# Reading a nanobody interface, substitution by substitution

A phenylalanine on a helix marks this site, alongside a tyrosine-bearing strand and a glycine-containing loop. The target is a dinitrogenase iron-molybdenum cofactor biosynthesis domain-containing protein from Dysgonomonas, and the binder is a 125-residue nanobody. All structures and outcomes here are a model's predictions, plausible but untested by experiment.

Target sequence: MIKTIAIITDKGTPGKEIKENMQVNVFRLENDKVSGYESIKLRSSDTGSFSKLLKIKEISLIYIDSMGNELKRLLQILGIHVKCKEEWEGDEFIRKFVFNI

Starting nanobody: EVQLLESGGGEVQPGGSLRLSCAASGFTVSSYVMSWYRQAPGKQREWVSTIFLGGLTVYAESVKGRFTISRDNAKNTLYLQMSSLRAEDTAVYYCAKAPPGVRFVLINDDDLDYWGQGTLVTVKP

In silico complex, binder last:
């Protein structure tokens, strides 16, 4: 099973809202193991450009600290699941990836 | 005082192997995101590999499958095991410590907290 997931970060920590110069940390998973990694720098806060990027990279799930409801709903309509910080409890990928302190 | 000291560089034939070490003092390597970068002559410094707090490792596409990052918490040391070396791997290799609170890869080297002095790896033509 191949799955592409992204974590949106701002200077190395999960980002709050989409803004210019954040990193889209793209992880390719094969049978639930990380098989690839790519980082993409966001060029703007434009939600159209952001959603297009996610579709082009075939990203089906993103993790971000927080995101406004309007963009979150748009991405869900496009078939892209969004998990904000309050939804990370019980998520095995983000927990194994990010050490909780 | 935070210090990072790279060692293990040298000359090697194509297809050869080297193990780089980064001895850390003034902090605990397992408490921070740690990375290797390299800078070839006349080129910009580029990201090579990162080990996350939970032990997950990620690699630049150019080194994936050939390099392995690891750490030894007892020795407070970060390693880069390099194999199947190519001429294009010739560079000064640096280890770097991310700032407190950073949990993910910092591709932009201006954001890193502390850097080692570097160790030269030369792969003969």
């Amino acid at each position: 099973m191949i799955k592409t997931i992204a974590i949106i970060t701002d200077k190395g920590t999960p980002g709050k809202e989409i803004k210019e110069n954040m990193q889209v940390n793209v992880f390719r998973l094969e049978n639930d193991k990380v098989s690839g990694y790519e980082s993409i720098k966001l060029r703007s806060s434009d939600t159209g450009s952001f959603s297009k990027l996610l579709k082009i990279k075939e990203i089906s799930l993103i993790y971000i600290d927080s995101m406004g409801n309007e963009l979150k709903r748009l991405l869900q309509i496009l078939g892209i699941h969004v998990k904000c910080k309050e939804e990370w409890e019980g998520d095995e990928f983000i927990r194994k990836f990010v050490f909780n302190i | 005082e935070v210090q990072l000291l790279e060692s293990g560089g040298g000359e090697v034939q194509p297809g050869g192997s080297l193990r780089l070490s980064c001895a850390a003092s003034g902090f605990t390597v397992s408490s921070y995101v740690m990375s290797w970068y390299r800078q070839a002559p006349g080129k910009q410094r580029e990201w090579v590999s990162t080990i996350f707090l939970g032990g997950l490792t990620v690699y630049a596409e150019s080194v994936k499958g050939r390099f392995t990052i690891s750490r030894d918490n007892a020795k407070n040391t970060l390693y880069l095991q390099m194999s199947s070396l190519r001429a294009e791997d010739t560079a000064v290799y640096y280890c770097a410590k991310a700032p407190p609170g950073v949990r993910f890869v910092l591709i932009n080297d201006d954001d890193l907290d502390y850097w080692g002095q570097g160790t030269l790896v030369t792969v003969k033509p």

Numbering is sequential along each chain, with no antibody scheme. Initially, binder Phe52 and Leu56 in the CDR2 loop and Phe104 in CDR3 meet that helical phenylalanine, target Phe97. Each round makes substitutions in the incumbent, the best binder so far.

## Round 1

What do Leu56→Phe and Val58→Trp do in CDR2?

The design ranks far worse. Binder Leu56 lies against target Val34 and Phe97, and binder Val58 against target Tyr37, but the variant cannot be placed reliably. The larger rings may crowd this surface.

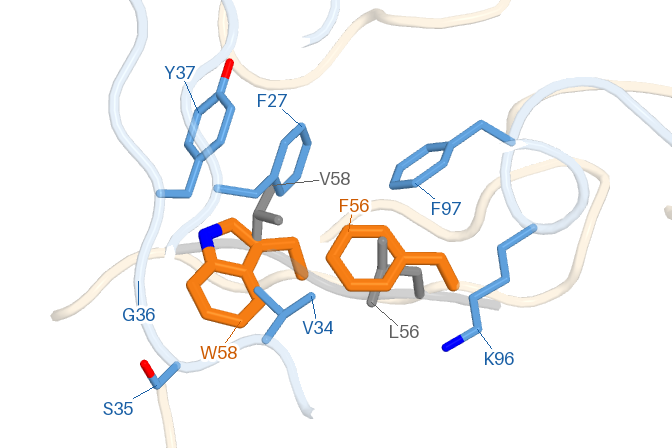
Leu56→Phe and Val58→Trp, with old side chains gray, new ones orange, and target residues including Val34, Tyr37 and Phe97 blue. Dashes in these pictures mark polar contacts in a single prediction; a bond that most other predictions lack is treated as absent in the text.

## Round 2

How does the binder fare with Tyr59→Lys and Arg103→Ser?

It ranks worse. Position 59 loses its faint touch on target Tyr37. Ser103 keeps the backbone hydrogen bond to target Gly12 but lacks arginine's contact with target Val98, perhaps being too short. Binder Val105 also loses its hydrogen bond to target Gln23.

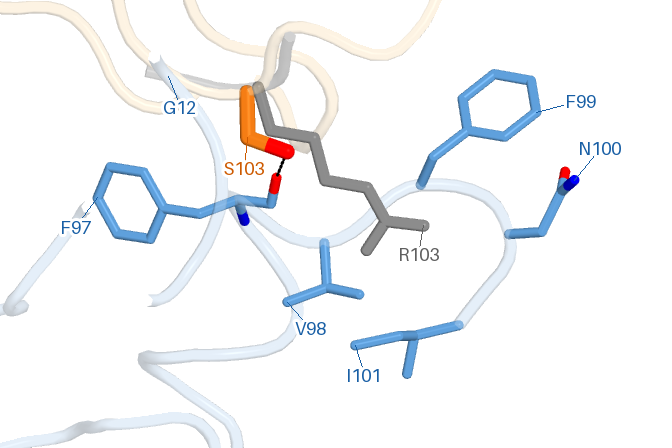
Arg103→Ser near target Gly12, Phe97 and Val98.

## Round 3

What follows from Phe52→Tyr and Leu106→Asn?

The pair is predicted to be severely damaging. Binder Phe52 rests on target Phe97 and binder Leu106 on target Lys11, whereas the variant finds no dependable pose. Both substitutions add polarity, and either could be responsible.

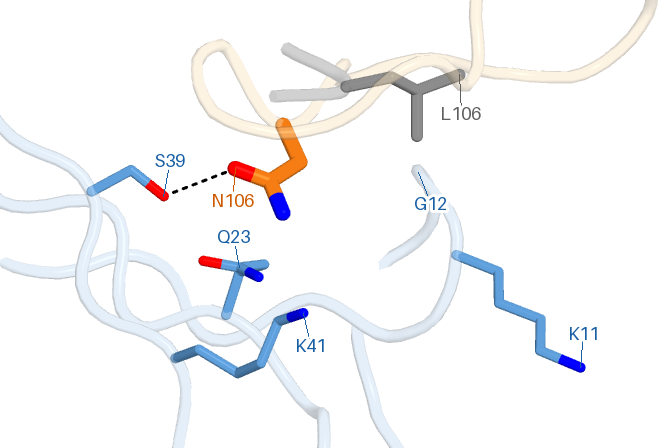
Leu106→Asn near target Lys11, Gln23 and Lys41.

## Round 4

How do Phe104→Tyr and Leu106→Phe affect the interface?

The modelled interface deteriorates sharply. Binder Phe104 nestles among target Ile7, Thr9, Gly12, Pro14 and Phe97, a largely nonpolar pocket that may not suit a hydroxyl. The variant's placement is too uncertain to confirm this.

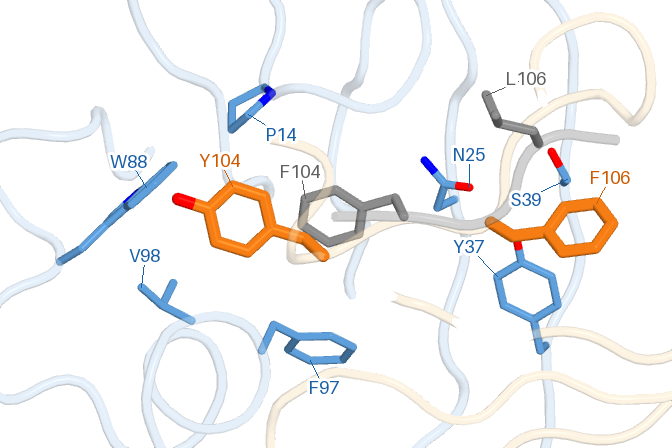
Phe104→Tyr and Leu106→Phe with target Pro14, Asn25, Tyr37 and Phe97.

## Round 5

Where do Phe52→Glu and Val102→Thr leave the design?

By the model, it is far less likely to bind. The original residues touch target Phe97 and Gly12 respectively, and no trustworthy arrangement emerges for their replacements. Burying a charge beside an aromatic ring is one plausible cost.

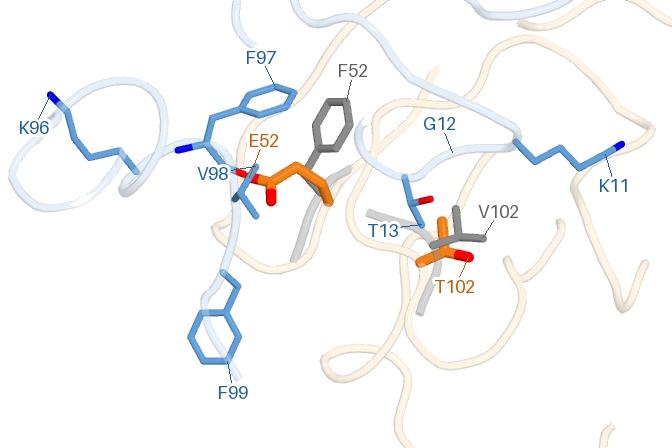
Val102→Thr and Phe52→Glu, overlaid on the earlier design's pose, near target Gly12 and Phe97.

## Round 6

What happens with Phe104→Trp and Val105→Leu?

The variant ranks far worse. In the incumbent, Val105 leans on target Tyr37 and its backbone bonds to target Gln23, while binder Phe104 occupies the pocket. Extra bulk may disturb this fit, though the new contacts cannot be resolved.

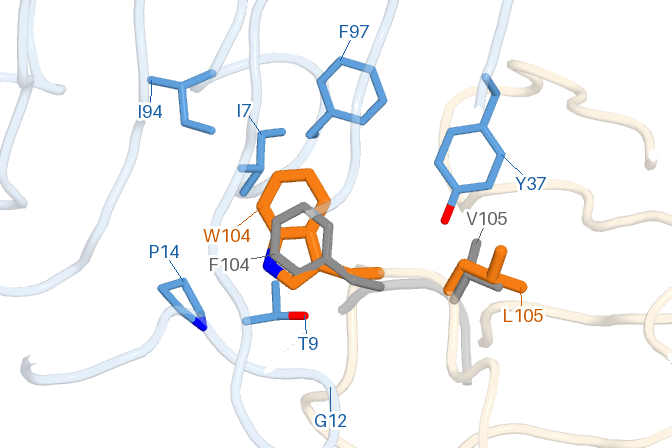
Phe104→Trp and Val105→Leu among target Ile7, Thr9, Tyr37 and Phe97.

## Round 7

How do Phe52→Tyr and Leu106→Phe behave together?

They are predicted to be very damaging. No credible pose replaces the one with contacts to target Phe97 and Lys11. Neither substitution has appeared alone, so the cause remains open.

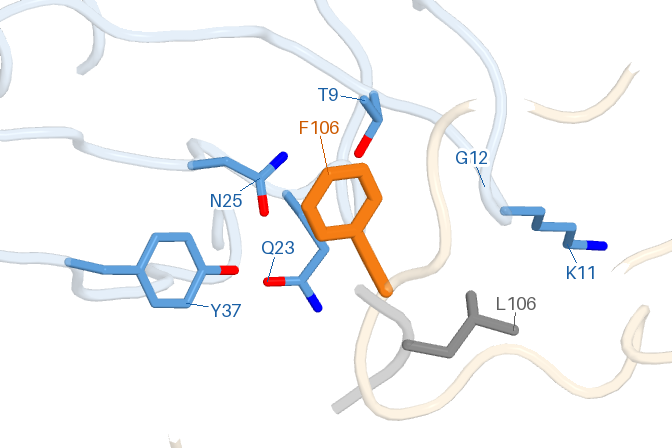
Leu106→Phe near target Lys11, Gln23 and Tyr37.

## Round 8

What is the effect of Leu56→Ile and Arg103→Tyr?

The design ranks better and becomes the incumbent, carrying both forward. Ile56 retains target Val34 and Phe97 and adds target Lys96. Tyr103 preserves the backbone bond to target Gly12 and the contact with target Val98, and also reaches target Thr13. The branched chain and flat ring may each fit more closely, but their contributions cannot be separated.

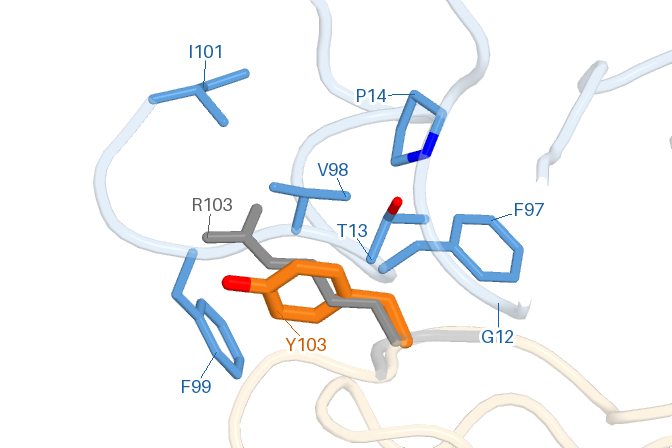
Arg103→Tyr beside target Gly12, Thr13 and Val98.

## Round 9

What comes of Val58→Ile and Phe104→Tyr?

The modelled interface deteriorates greatly. Ile58 meets target Phe27 and Tyr37 just as valine does. Tyr104 keeps only target Thr9 from the pocket and loses the backbone bond to target Gly12, suggesting that its hydroxyl is poorly accommodated.

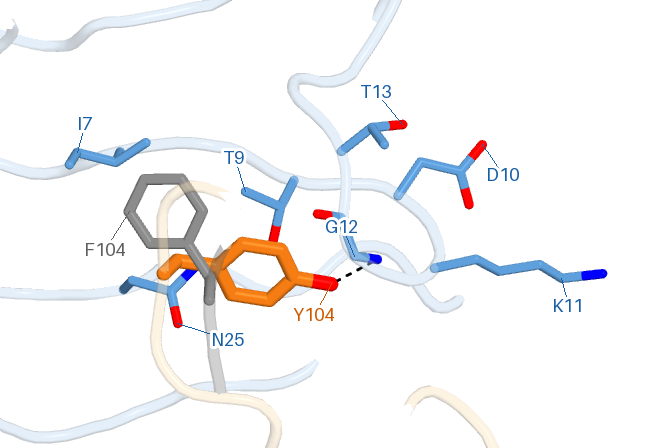
Phe104→Tyr near target Ile7, Thr9 and Gly12.

## Round 10

How does the design respond to Ile56→Gly and Ile107→Pro?

It ranks worse. Gly56 forms a backbone hydrogen bond with target Lys96 but has no side chain to cover target Val34 and Phe97. Pro107 merely grazes target Tyr37, giving up isoleucine's contacts with target Gln23 and Lys41, including a backbone bond to the former.

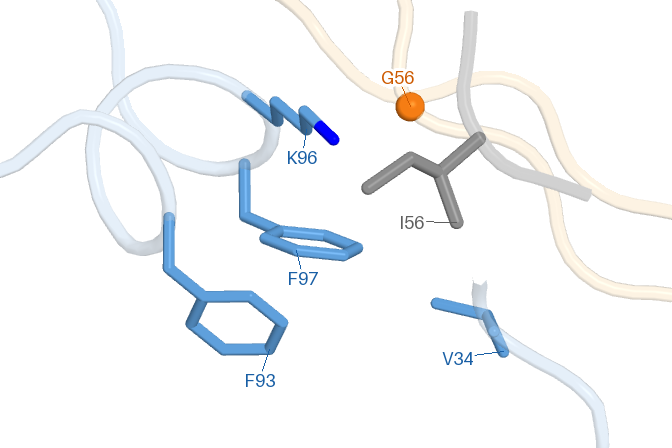
Ile56→Gly beside target Val34, Lys96 and Phe97.

## Round 11

What do Phe104→Val and Ile107→Met bring?

Binding becomes less likely, by the model. Val104 touches target Ile7, Thr9 and Asn25 but misses target Phe97 and the Gly12 bond, so it probably underfills the pocket. Position 107 trades target Gln23 and Lys41 for Tyr37 and Ser39.

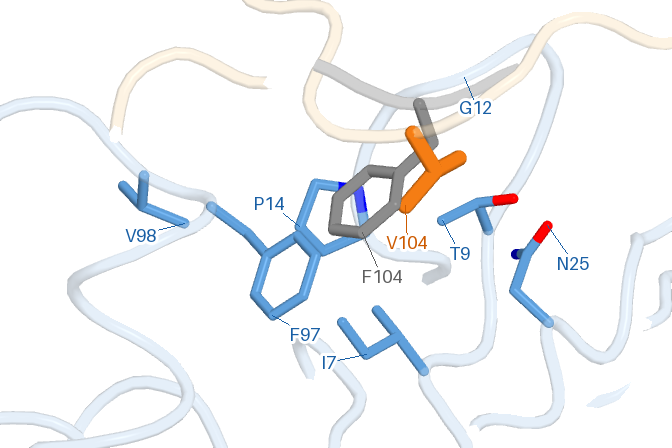
Phe104→Val among target Ile7, Thr9, Asn25 and Phe97.

## Round 12

Where does a variant with Phe52→Tyr and Ile56→Ala rank?

It ranks far worse than the incumbent. Both residues still reach target Phe97, but Tyr52 loses target Phe27 and Ala56 loses target Val34. New backbone bonds to target Lys96, Phe99 and Asn100 apparently fail to offset the thinner nonpolar packing.

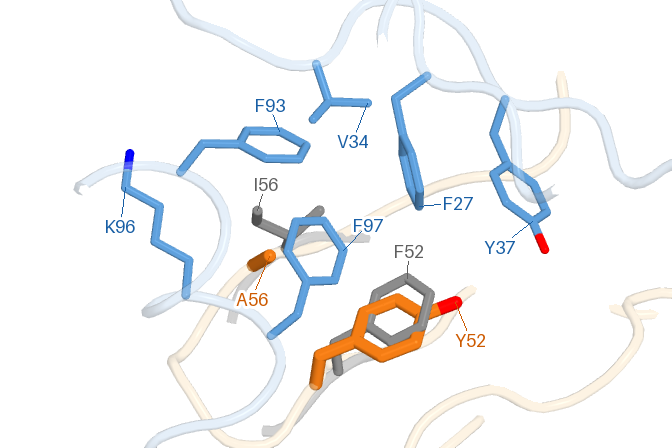
Ile56→Ala and Phe52→Tyr with target Phe27, Val34 and Phe97.

## Round 13

What results from Leu53→Val and Ile56→Trp?

The pair is predicted to be highly damaging. Val53 settles against target Phe99, which leucine only brushes, and Trp56 adds target Phe93 to isoleucine's partners. These local contacts do not explain the decline, although binder Phe104 does lose target Pro14 and Val98.

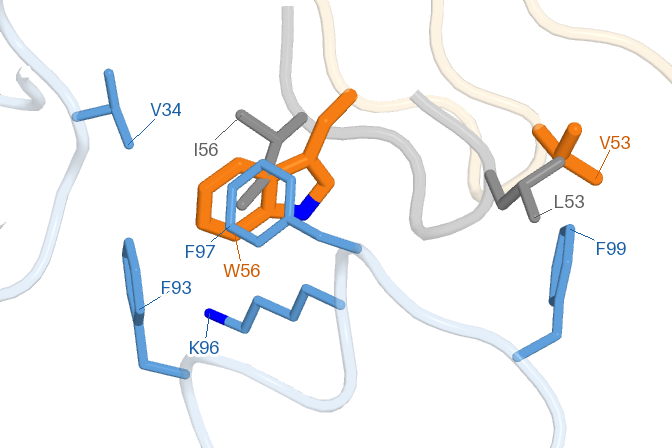
Ile56→Trp and Leu53→Val near target Phe93, Phe97 and Phe99.

## Round 14

How do Val105→Pro and Leu106→Phe play out?

The modelled interface improves greatly, and both pass into the new incumbent. Position 106 leaves target Lys11 to lie against target Gln23 and Lys41, whose methylene groups can support a ring. Pro105 gives up valine's backbone bond to target Gln23 and only skims target Tyr37, while binder Phe104 gains target Phe27.

Proline may shape the loop favorably, which could explain the contrast with Phe106 in rounds 4 and 7, but those variants differ elsewhere too.

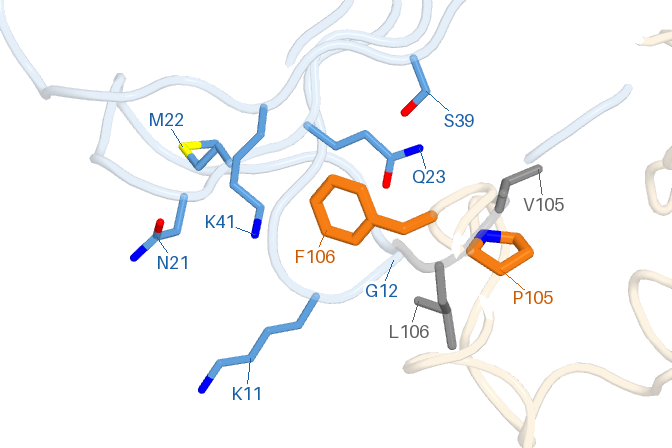
Leu106→Phe and Val105→Pro near target Lys11, Gln23 and Lys41.

## Round 15

What changes with Val102→Trp and Phe106→Thr?

The model finds binding far less likely. Trp102 turns valine's glancing contact with target Lys11 and Gly12 into close packing and a hydrogen bond. Thr106, however, loses target Lys41 and scarcely reaches target Gln23. That loss, or tryptophan's bulk, may outweigh the gains.

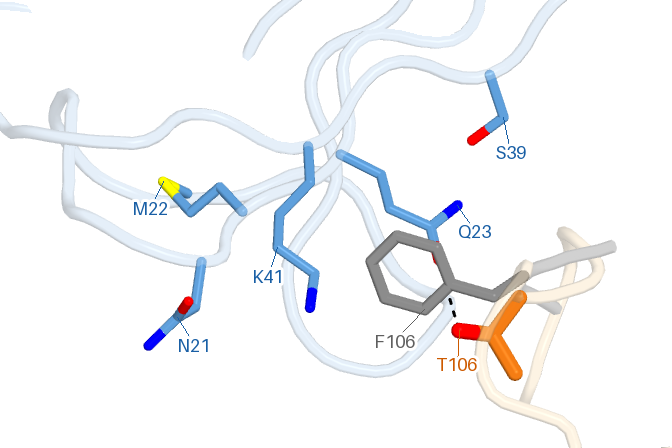
Phe106→Thr beside target Gln23 and Lys41.

## Round 16

How do Val58→Ile and Phe106→Asn compare with the incumbent's residues?

They are predicted to be tolerated, ranking about level, so the incumbent stays. Ile58 keeps target Phe27 and Tyr37. Asn106 loses target Lys41 but stays against target Gln23 and hydrogen-bonds to it, possibly compensating for the missing ring.

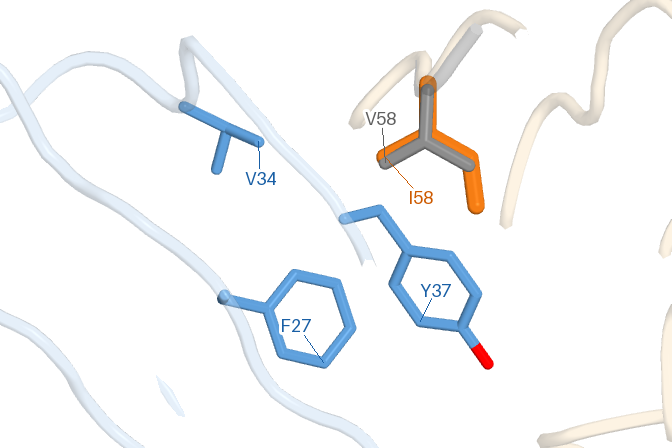
Val58→Ile with target Phe27, Val34 and Tyr37.

## Round 17

What do Gly54→Gln and Tyr103→His do?

The design ranks worse. Gln54 contacts target Lys96 and Phe99 but forfeits glycine's backbone bond to that lysine. His103 keeps target Gly12 and Val98 and bonds to the backbone of target Phe97, yet loses target Thr13. Either loss might matter.

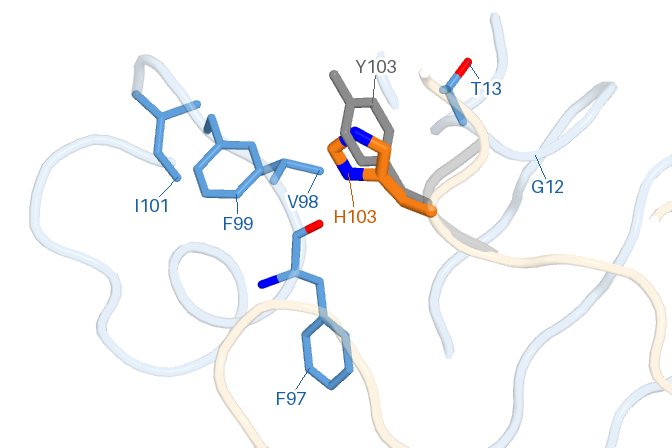
Tyr103→His near target Gly12, Thr13, Phe97 and Val98.

## What the target wants

The overall best design comes from round 14 and ranks far better than the start, with a confidently predicted interface. It carries Leu56→Ile, Arg103→Tyr, Val105→Pro and Leu106→Phe.

Final nanobody: EVQLLESGGGEVQPGGSLRLSCAASGFTVSSYVMSWYRQAPGKQREWVSTIFLGGITVYAESVKGRFTISRDNAKNTLYLQMSSLRAEDTAVYYCAKAPPGVYFPFINDDDLDYWGQGTLVTVKP

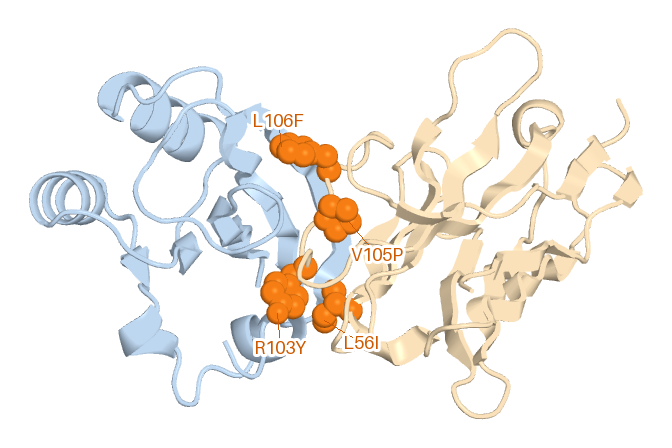
The final complex, with the target pale blue, the binder pale orange, and side chains differing from the start as orange spheres.

Because substitutions come in pairs, preferences at single positions are inferences. In CDR3, the predictions favor Phe104, filling the pocket around target Ile7, Thr9, Phe27 and Phe97, and Tyr103, spanning target Thr13 and Val98. Both hold target Gly12 through backbone bonds. They also favor Pro105 with a residue at 106 that engages target Gln23, either phenylalanine by packing or asparagine by hydrogen bonding.

In CDR2, the predictions favor Phe52 and medium aliphatic side chains at 56 and 58, covering target Phe27, Val34, Tyr37 and Phe97, with binder Gly54 bonding to the backbone of target Lys96. Binder Trp47 and Ile107 also rest against target Tyr37, and binder Lys64 bonds to the backbone of target Ser35.

The predictions disfavor resizing binder residue 104, adding polarity at 52 or 104, and placing tiny or aromatic residues at 56. Extra hydrogen bonds at the rim do not appear to make up for disturbing this nonpolar core.